An arginine stands out from a helix of CinA, the competence/damage-inducible domain protein from Porphyromonas, offering a charged tip and a long hydrocarbon stem amid a patch of mostly nonpolar side chains. This patch is the site for a 66-residue helical minibinder. All structures here are computed, and every verdict on binding is drawn from their interfaces, with nothing measured.

Target sequence: MTTLHPLVVQIARLLLARQETIATAESCTGGRLASYLTAQAGASNWYASGAITYSEKQKVELLGVDPSLIARHGVVSREVALAMARGAQARFGANHALATTGFAGPLGGTPESPIGTVWIGIALGSQLYAHKLRIQKGREALISEVCREALQLFIHHYTTKK

Starting binder: MTKEELLEYAEKNVKELNKRIKQAEKEGDEELAYKVESELIDFHLKMGKEFKKNGWDVEDFLDRVN

The two are predicted to dock like this:
């Protein structure tokens, strides 16, 4: 039950009808978003690849995130989330990408982005969307909710795209 | 086979697969639900390829089965 997610089935159906793929760029979710997206047999048909960029250095080196964006806006920001999504899209040759960066706690955060702040970046072809979440839950529950919200937001933008 | 004939087939097949998934879930048969979900996903791949091969707009398929 918990390994089979209706959102993933829906994403797989939509992507495969168009013969498209998705990639992931994860920080705070630690690879769990990729785990959801690969839970169904045949996942290599819709899931291209992903990176777990758990440091600023890895965001730059693996995904090509401009270090000046991190310096200017912080690692948990709209701008960095979008750069992570674009970086994964380009690096892995995927049509689309989802990115997550946030402060899952119990330590960390900034006055502008306190613990529980997560940015989701979405690249749909050439279109970019970013969403800020404020989740006041323990680390494990936060990660689960971020993954669910990222999948729901992807479906929302994907199905309203023309 | 015409485009409309294929769309009618696709609509029927997707409805049947969804019905089988819901029944398996109701019965608590997680293995069967997983297998039928995989069939449904694979069917979308096959239909996408078929529509592209024929020069038909895949959005007509997606609109029909959703």
């Amino acid at each position: 039950m918990t390994t089979l997610h209706p959102l993933v089935v829906q994403i797989a159906r939509l992507l495969l009808a168009r013969q498209e793929t998705i990639a992931t760029a994860e920080s705070c979710t630690g690879g769990r978003l990729a785990s959801y997206l690969t839970a169904q047999a045949g996942a290599s048909n819709w899931y291209a690849s992903g990176a777990i960029t758990y440091s600023e250095k890895q965001k730059v080196e693996l995904l090509g995130v401009d270090p000046s964006l991190i310096a200017r806006h912080g690692v948990v920001s709209r701008e960095v989330a979008l750069a992570m999504a674009r970086g994964a899209q380009a690096r892995f040759g995927a049509n689309h990408a989802l990115a997550t960066t946030g402060f899952a706690g119990p330590l960390g955060g900034t006055p502008e982005s306190p613990i529980g702040t997560v940015w989701i970046g979405i690249a749909l072809g050439s279109q970019l969307y970013a969403h800020k979440l404020r989740i006041q839950k323990g680390r494990e529950a936060l990660i689960s909710e971020v993954c669910r919200e990222a999948l729901q937001l992807f479906i929302h933008h994907y199905t309203t795209k023309k | 086979m015409t485009k409309e004939e294929l769309l009618e087939y696709a609509e029927k097949n997707v409805k049947e697969l969804n019905k089988r998934i819901k029944q398996a879930e109701k019965e608590g048969d997680e293995e069967l639900a997983y297998k039928v979900e995989s069939e449904l996903i694979d069917f979308h791949l096959k239909m996408g390829k078929e529509f592209k091969k024929n020069g038909w707009d895949v959005e007509d398929f997606l609109d029909r089965v959703n």

The binder's second helix sets Leu40 and His44 against that arginine, Arg13, while its third helix lies over the target's Ala17 and Arg18. Each trial alters the baseline, meaning the best design so far, and is compared with it.

## Trial 1

What happens when E37L/L45R removes one charge from the binder's second helix and adds another? The variant is predicted to bind much more weakly and is dropped. In the baseline, Glu37 rests against the target's Val9, and Leu45 against its Leu16. The variant cannot be placed reliably, so neither substitution can be singled out.

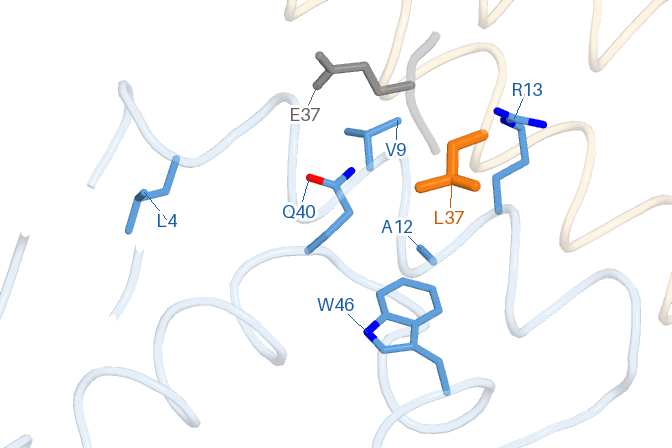
E37L, with the old side chain gray, the new one orange, and target residues including Val9, Arg13 and Gln40 blue. Throughout, dashed lines are the polar contacts of just the one model drawn; the text goes by what most predictions agree on, which may be fewer bonds.

## Trial 2

Does L62I, on the third helix, make a difference? Predicted binding is about the same, and the baseline keeps Leu62. Both side chains lie against the target's Ala17 and Arg18, suggesting that this spot accepts either branching pattern in a nonpolar residue.

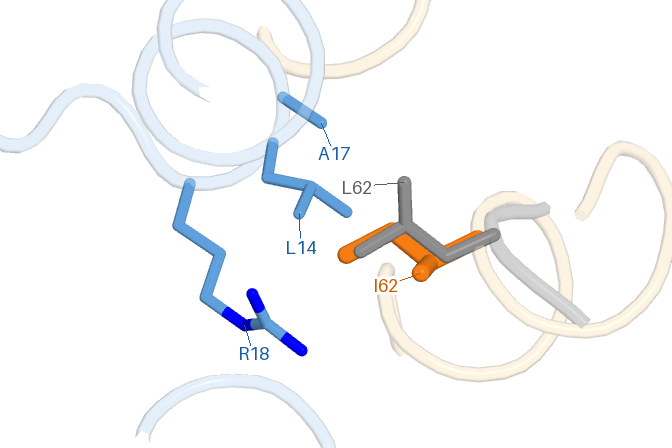
L62I beside the target's Leu14, Ala17 and Arg18.

## Trial 3

How does the binder fare with Y34F/L62H? The pair is expected to hurt badly. Tyr34, on the second helix, touches the target's Gln40 and hydrogen bonds to the backbone of its Ala41. Phenylalanine lacks the hydroxyl, while histidine makes position 62 more polar. Either could matter, and no dependable structure emerges to separate them.

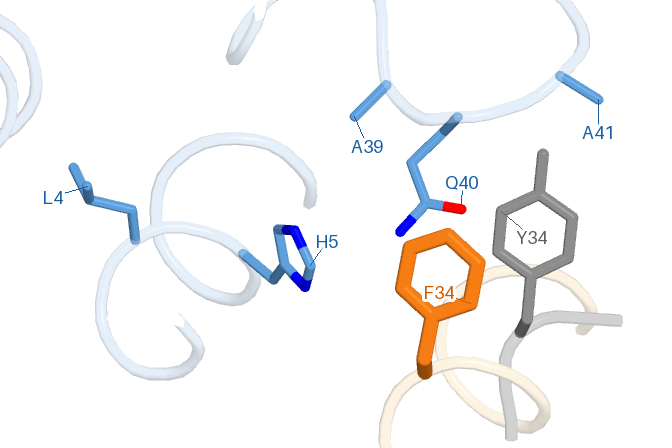
Y34F near the target's His5, Gln40 and Ala41.

## Trial 4

What about an acid on the third helix, through L62E? By the model, binding becomes far less likely. A salt bridge to the target's Arg18 might seem possible, but the variant finds no convincing placement. Leucine's nonpolar cover over the target's Ala17 and Arg18 is probably worth more here than an opposite charge.

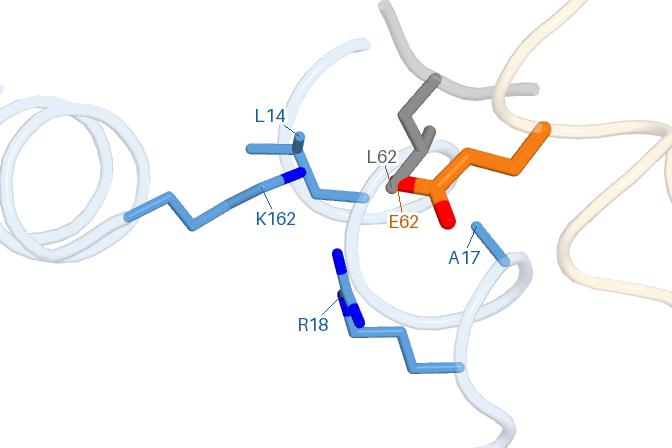
L62E with the target's Leu14, Ala17, Arg18 and Lys162.

## Trial 5

What follows from Y34I/K52E, at opposite ends of the second helix? Much weaker binding is predicted. The binder loses the ring that meets the target's Gln40 and Ala41, and reverses the charge of Lys52, which only grazes the target's Gln19. The ring seems the larger loss, but the new arrangement is uncertain and neither substitution is tested alone.

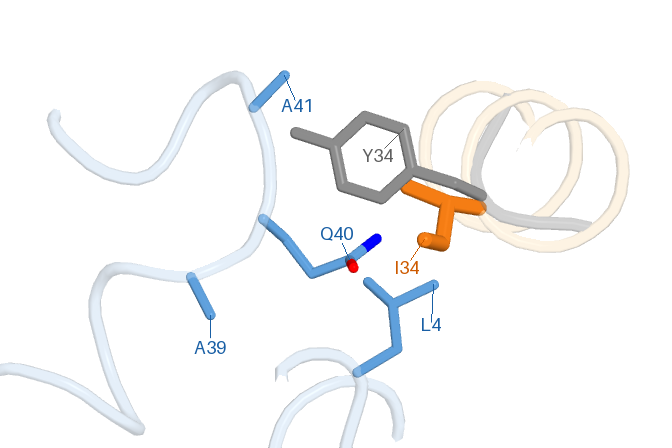
Y34I laid onto the baseline's pose, near the target's Gln40 and Ala41.

## Trial 6

Does moving a methyl branch, as I41L does, matter in the middle of the second helix? This variant is predicted to bind much more tightly and becomes the baseline. Ile41 sits among the target's Val9, Ala12, Gln40 and Trp46. Leucine gives up Val9 but keeps the rest and reaches Arg13 and Leu16, so branching farther from the backbone seems to fit this hollow better.

Elsewhere, the binder's Val58 and Leu62 gain contact with the target's Arg18 and Leu14, respectively, while its Glu37 leaves Val9.

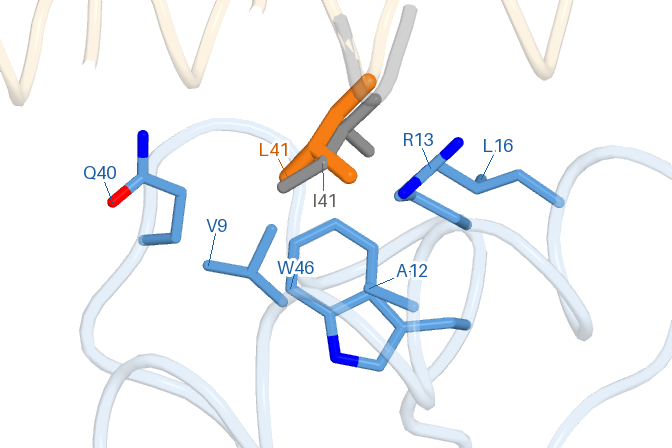
I41L among the target's Val9, Ala12, Arg13, Leu16, Gln40 and Trp46.

## Trial 7

How does the second helix take E37R/H44I? These substitutions are expected to hurt greatly. In the baseline, Glu37 hydrogen bonds to the target's His5, and His44 to its Arg13. Arginine reverses the first residue's charge, and isoleucine's side chain cannot hydrogen bond. Both are plausible costs, though the variant's position is unresolved.

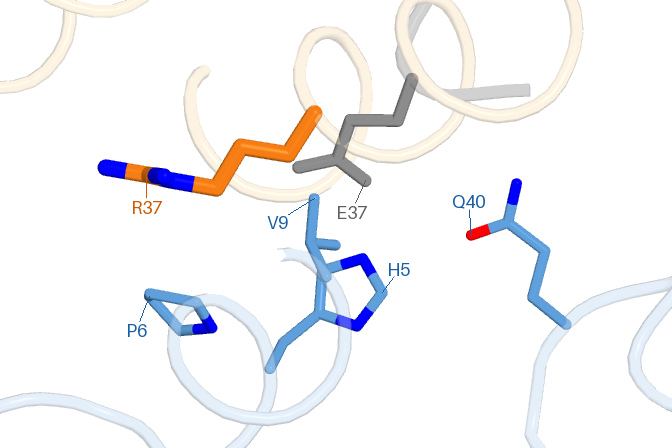
E37R beside the target's His5, Pro6, Val9 and Gln40.

## Trial 8

What does an aromatic ring do late in the second helix, with K52Y? It leaves predicted binding essentially unchanged, so Lys52 stays. Tyrosine, like lysine, only brushes the target's Gln19, and probably lies too far out to contribute.

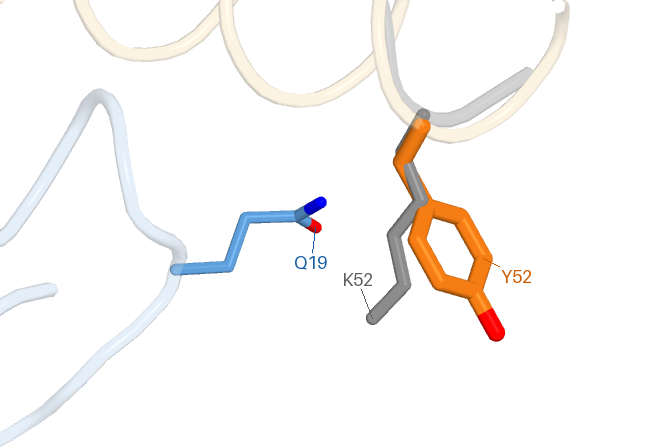
K52Y near the target's Gln19.

## Trial 9

Would S38N, a longer polar side chain on the same helix, change anything? The model finds binding about as likely as before, and Ser38 remains. Asparagine preserves serine's hydrogen bond to the target's Gln40 and adds some packing there, but the binder's Tyr34 loses its backbone hydrogen bond to that residue. Gain and loss may cancel.

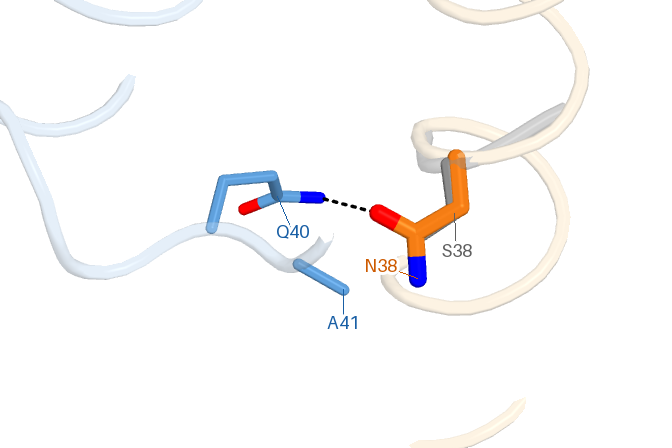
S38N beside the target's Gln40 and Ala41.

## Trial 10

What if H44G/G48Y moves bulk one turn along the second helix? Binding is predicted to be far weaker, with no trustworthy placement. Glycine removes the side chain that holds the target's Arg13, while tyrosine may crowd the spot where the binder's Gly48 backbone bonds to the target's Gln19. Their separate effects are unknown.

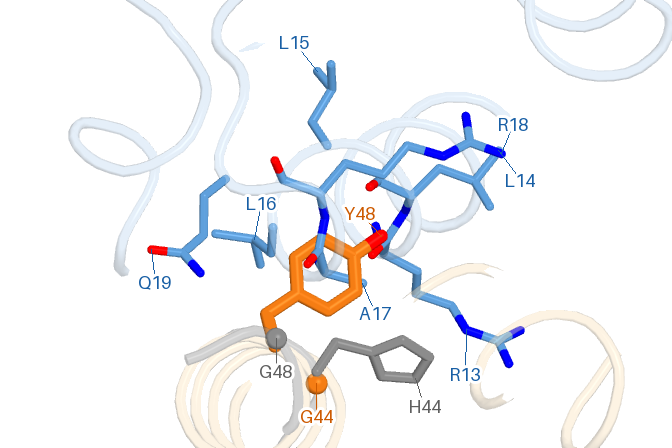
H44G/G48Y laid onto the baseline's pose, along the target's Arg13 to Gln19.

## Trial 11

How does E37A/L40W, shrinking one second-helix residue and enlarging another, turn out? The design is much less likely to bind, by the model. Tryptophan keeps Leu40's contact with the target's Arg13 and adds Ala17, but alanine loses the hydrogen bond to His5. The binder shifts, and its Tyr34 leaves the target's Gln40 and Ala41 for His5, Pro6 and Val9. The new packing apparently cannot replace the old anchors.

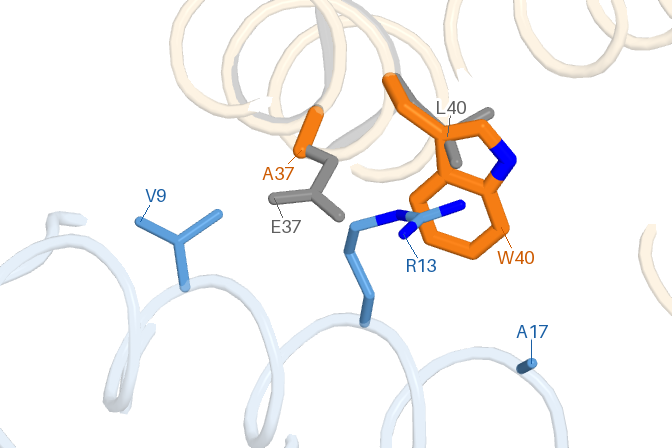
E37A/L40W, with the old binder laid onto the new pose, near the target's Val9, Arg13 and Ala17.

## Trial 12

What does L41W do at the center of the interface? It is expected to hurt considerably. Tryptophan retains leucine's partners and adds packing and a hydrogen bond at the target's Val9, and the binder's Asn18 and Glu37 pick up Arg13. However, hydrogen bonds from the binder's Glu37, Ser38 and His44 to the target's His5, Gln40 and Arg13, respectively, disappear. The bulky ring may fill the hollow at its neighbors' expense.

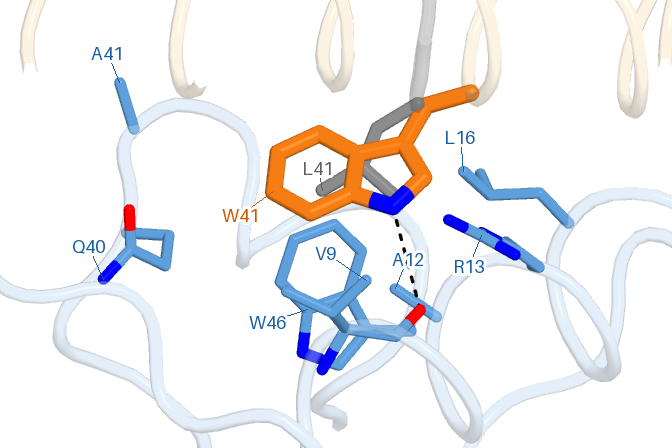
L41W among the target's Val9, Ala12, Arg13, Leu16 and Trp46.

## Trial 13

Is one polar residue as good as another in E37H? The prediction is for much weaker binding, and no clear arrangement emerges. Glutamate hydrogen bonds to the target's His5, and histidine may lack the reach or charge to do so. This lone substitution shows that binder position 37 is sensitive in itself.

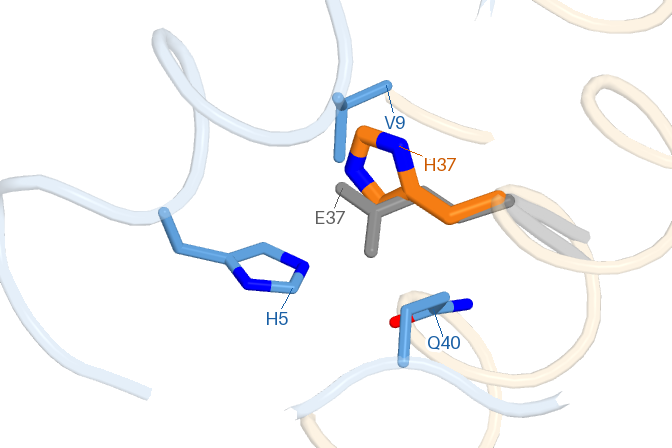
E37H laid onto the baseline's pose, beside the target's His5, Val9 and Gln40.

## Trial 14

Where does E37G/L40Y lead? By the model, it makes binding far less likely. Tyrosine still leans on the target's Arg13, but glycine loses His5 and scarcely reaches Val9. The binder shifts, bringing its Ile21 and Glu25 to Arg13 while its Tyr34 and Ser38 lose their hydrogen bonds to the target's Gln40–Ala41 loop. This fits a role for Glu37 in aligning the helix, though tyrosine may contribute.

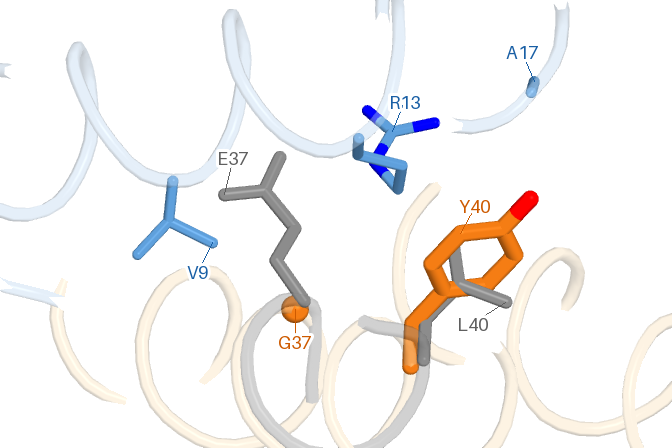
E37G/L40Y, with the old binder laid onto the new pose, near the target's Val9, Arg13 and Ala17.

## Trial 15

What comes of L45R/N66M, on the second helix and at the binder's tail? The pair is expected to help and joins the baseline. Arginine maintains leucine's contact with the target's Leu16, presumably through its hydrocarbon stem. Methionine trades asparagine's hydrogen bond to the target's Arg13 for packing against Arg13 and Leu14.

The binder's His44 gains a bond to the Arg13 backbone, while its Gly48 and Val58 lose their links to Gln19 and Arg18. Neither substitution earns sole credit, but the tolerance for Arg45 casts suspicion on E37L in trial 1.

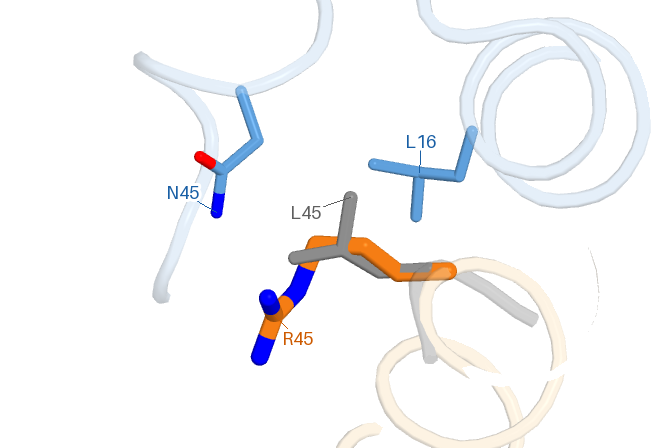
L45R beside the target's Leu16 and Asn45.

## Trial 16

How does this baseline respond to E37A/H44R? The variant is predicted to bind far more weakly and cannot be positioned with confidence. Alanine cannot reproduce glutamate's bond to the target's His5. Arginine replaces a histidine bonded to both the side chain and backbone of the target's Arg13, and may also repel that residue.

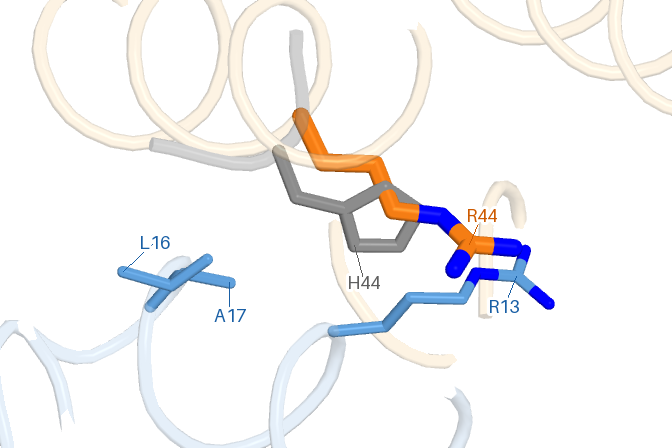
H44R laid onto the baseline's pose, near the target's Arg13, Leu16 and Ala17.

## Trial 17

What is the effect of N18E/Y34F, on the first and second helices? Tighter binding is predicted, and both substitutions are carried forward. Asn18 hardly reaches the target's Arg13, whereas glutamate forms a salt bridge with it. Phenylalanine loses tyrosine's bond to the target's Ala41 but lies against Gln40 and Ala41.

The binder's Glu37 now meets Val9 and takes over from Ser38 in bonding to Gln40, and its Gly48 regains Gln19. The salt bridge is a plausible cause of the gain, though it is not isolated. L62H now looks the likelier problem in trial 3.

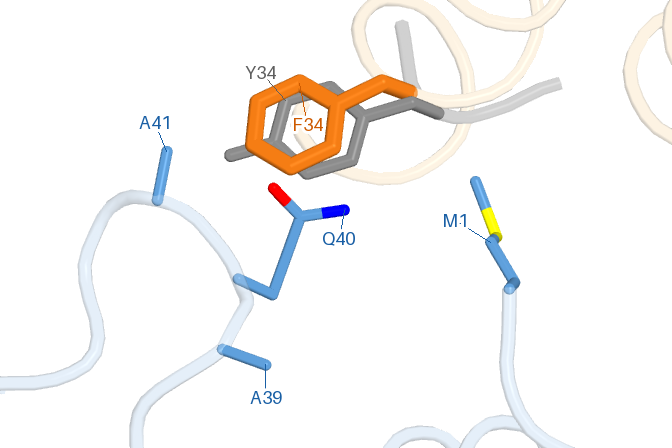
Y34F with the target's Met1, Ala39, Gln40 and Ala41.

## Trial 18

What happens when L41D puts an acid midway along the second helix? It is expected to hurt severely, and the model settles on no reliable complex. Although the target's Arg13 is close, leucine also nestles against its Ala12, Leu16 and Trp46. Burying a short, charged side chain there probably costs too much in lost contact with water.

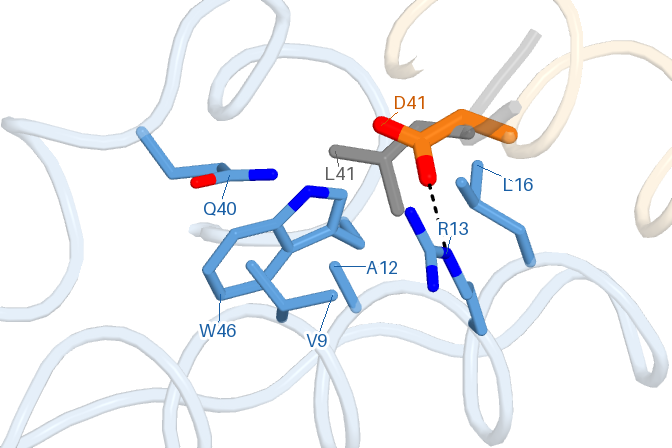
L41D among the target's Ala12, Arg13, Leu16 and Trp46.

## Trial 19

How do the aromatic rings of V58W/V65Y sit with the third helix? The model makes this variant much less likely to bind. Tryptophan touches only the target's Ala17, as valine does, while tyrosine loses Val65's backbone hydrogen bond to Arg13. The binder's His44 also releases the Arg13 backbone, and its Gly48 releases Gln19, suggesting that the added bulk disturbs the fit.

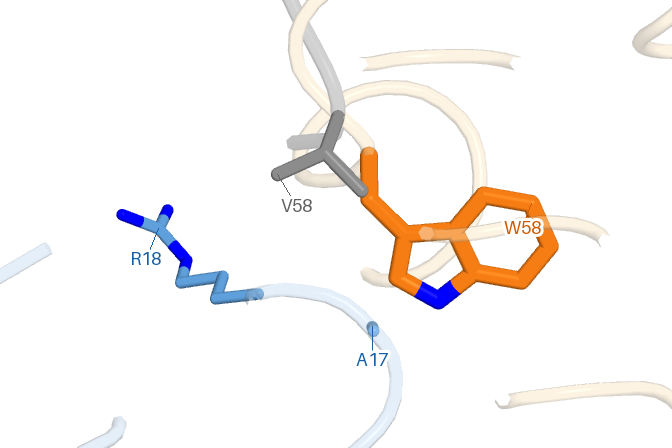
V58W beside the target's Ala17 and Arg18.

## What the predictions favor

The best design comes from trial 17. It carries N18E/Y34F/I41L/L45R/N66M and is predicted to bind much more tightly than the starting binder.

Final binder: MTKEELLEYAEKNVKELEKRIKQAEKEGDEELAFKVESELLDFHRKMGKEFKKNGWDVEDFLDRVM

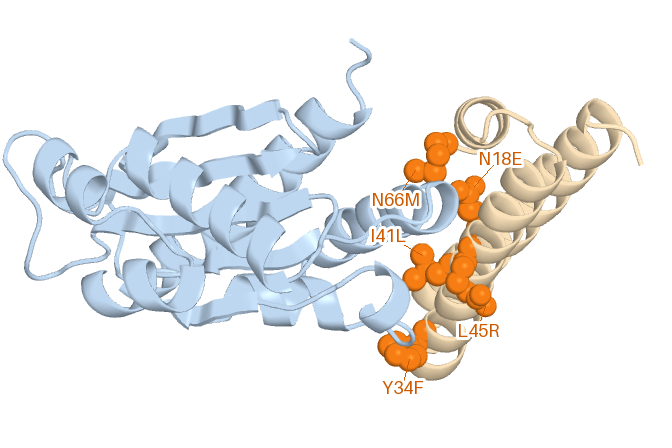
The final complex, with the target pale blue, the binder pale orange, and side chains that differ from the start as orange spheres.

The predictions favor leucine at binder position 41, in the hollow lined by the target's Ala12, Leu16 and Trp46. Isoleucine, tryptophan and aspartate all fare far worse, so shape seems to count alongside nonpolar character. They also favor glutamate at 37, bonding to the target's His5 and Gln40.

Around the target's Arg13, the preferred binder supplies an acid at 18, a hydrogen-bonding histidine at 44, and nonpolar Leu40 and Met66. It sets an aromatic ring at 34 against the target's Gln40 and Ala41, and a side chain with a hydrocarbon stretch at 45 against Leu16. These preferences come from paired substitutions and are less certain. At binder position 62, either leucine or isoleucine suits the target's Ala17 and Arg18.

By the model, a design should avoid acids at 41 and 62 and the loss of Glu37 or His44. Large rings at 40, 41, 48, 58 or 65 also call for caution, since every variant carrying one is predicted to bind much more weakly, even when it gains contacts.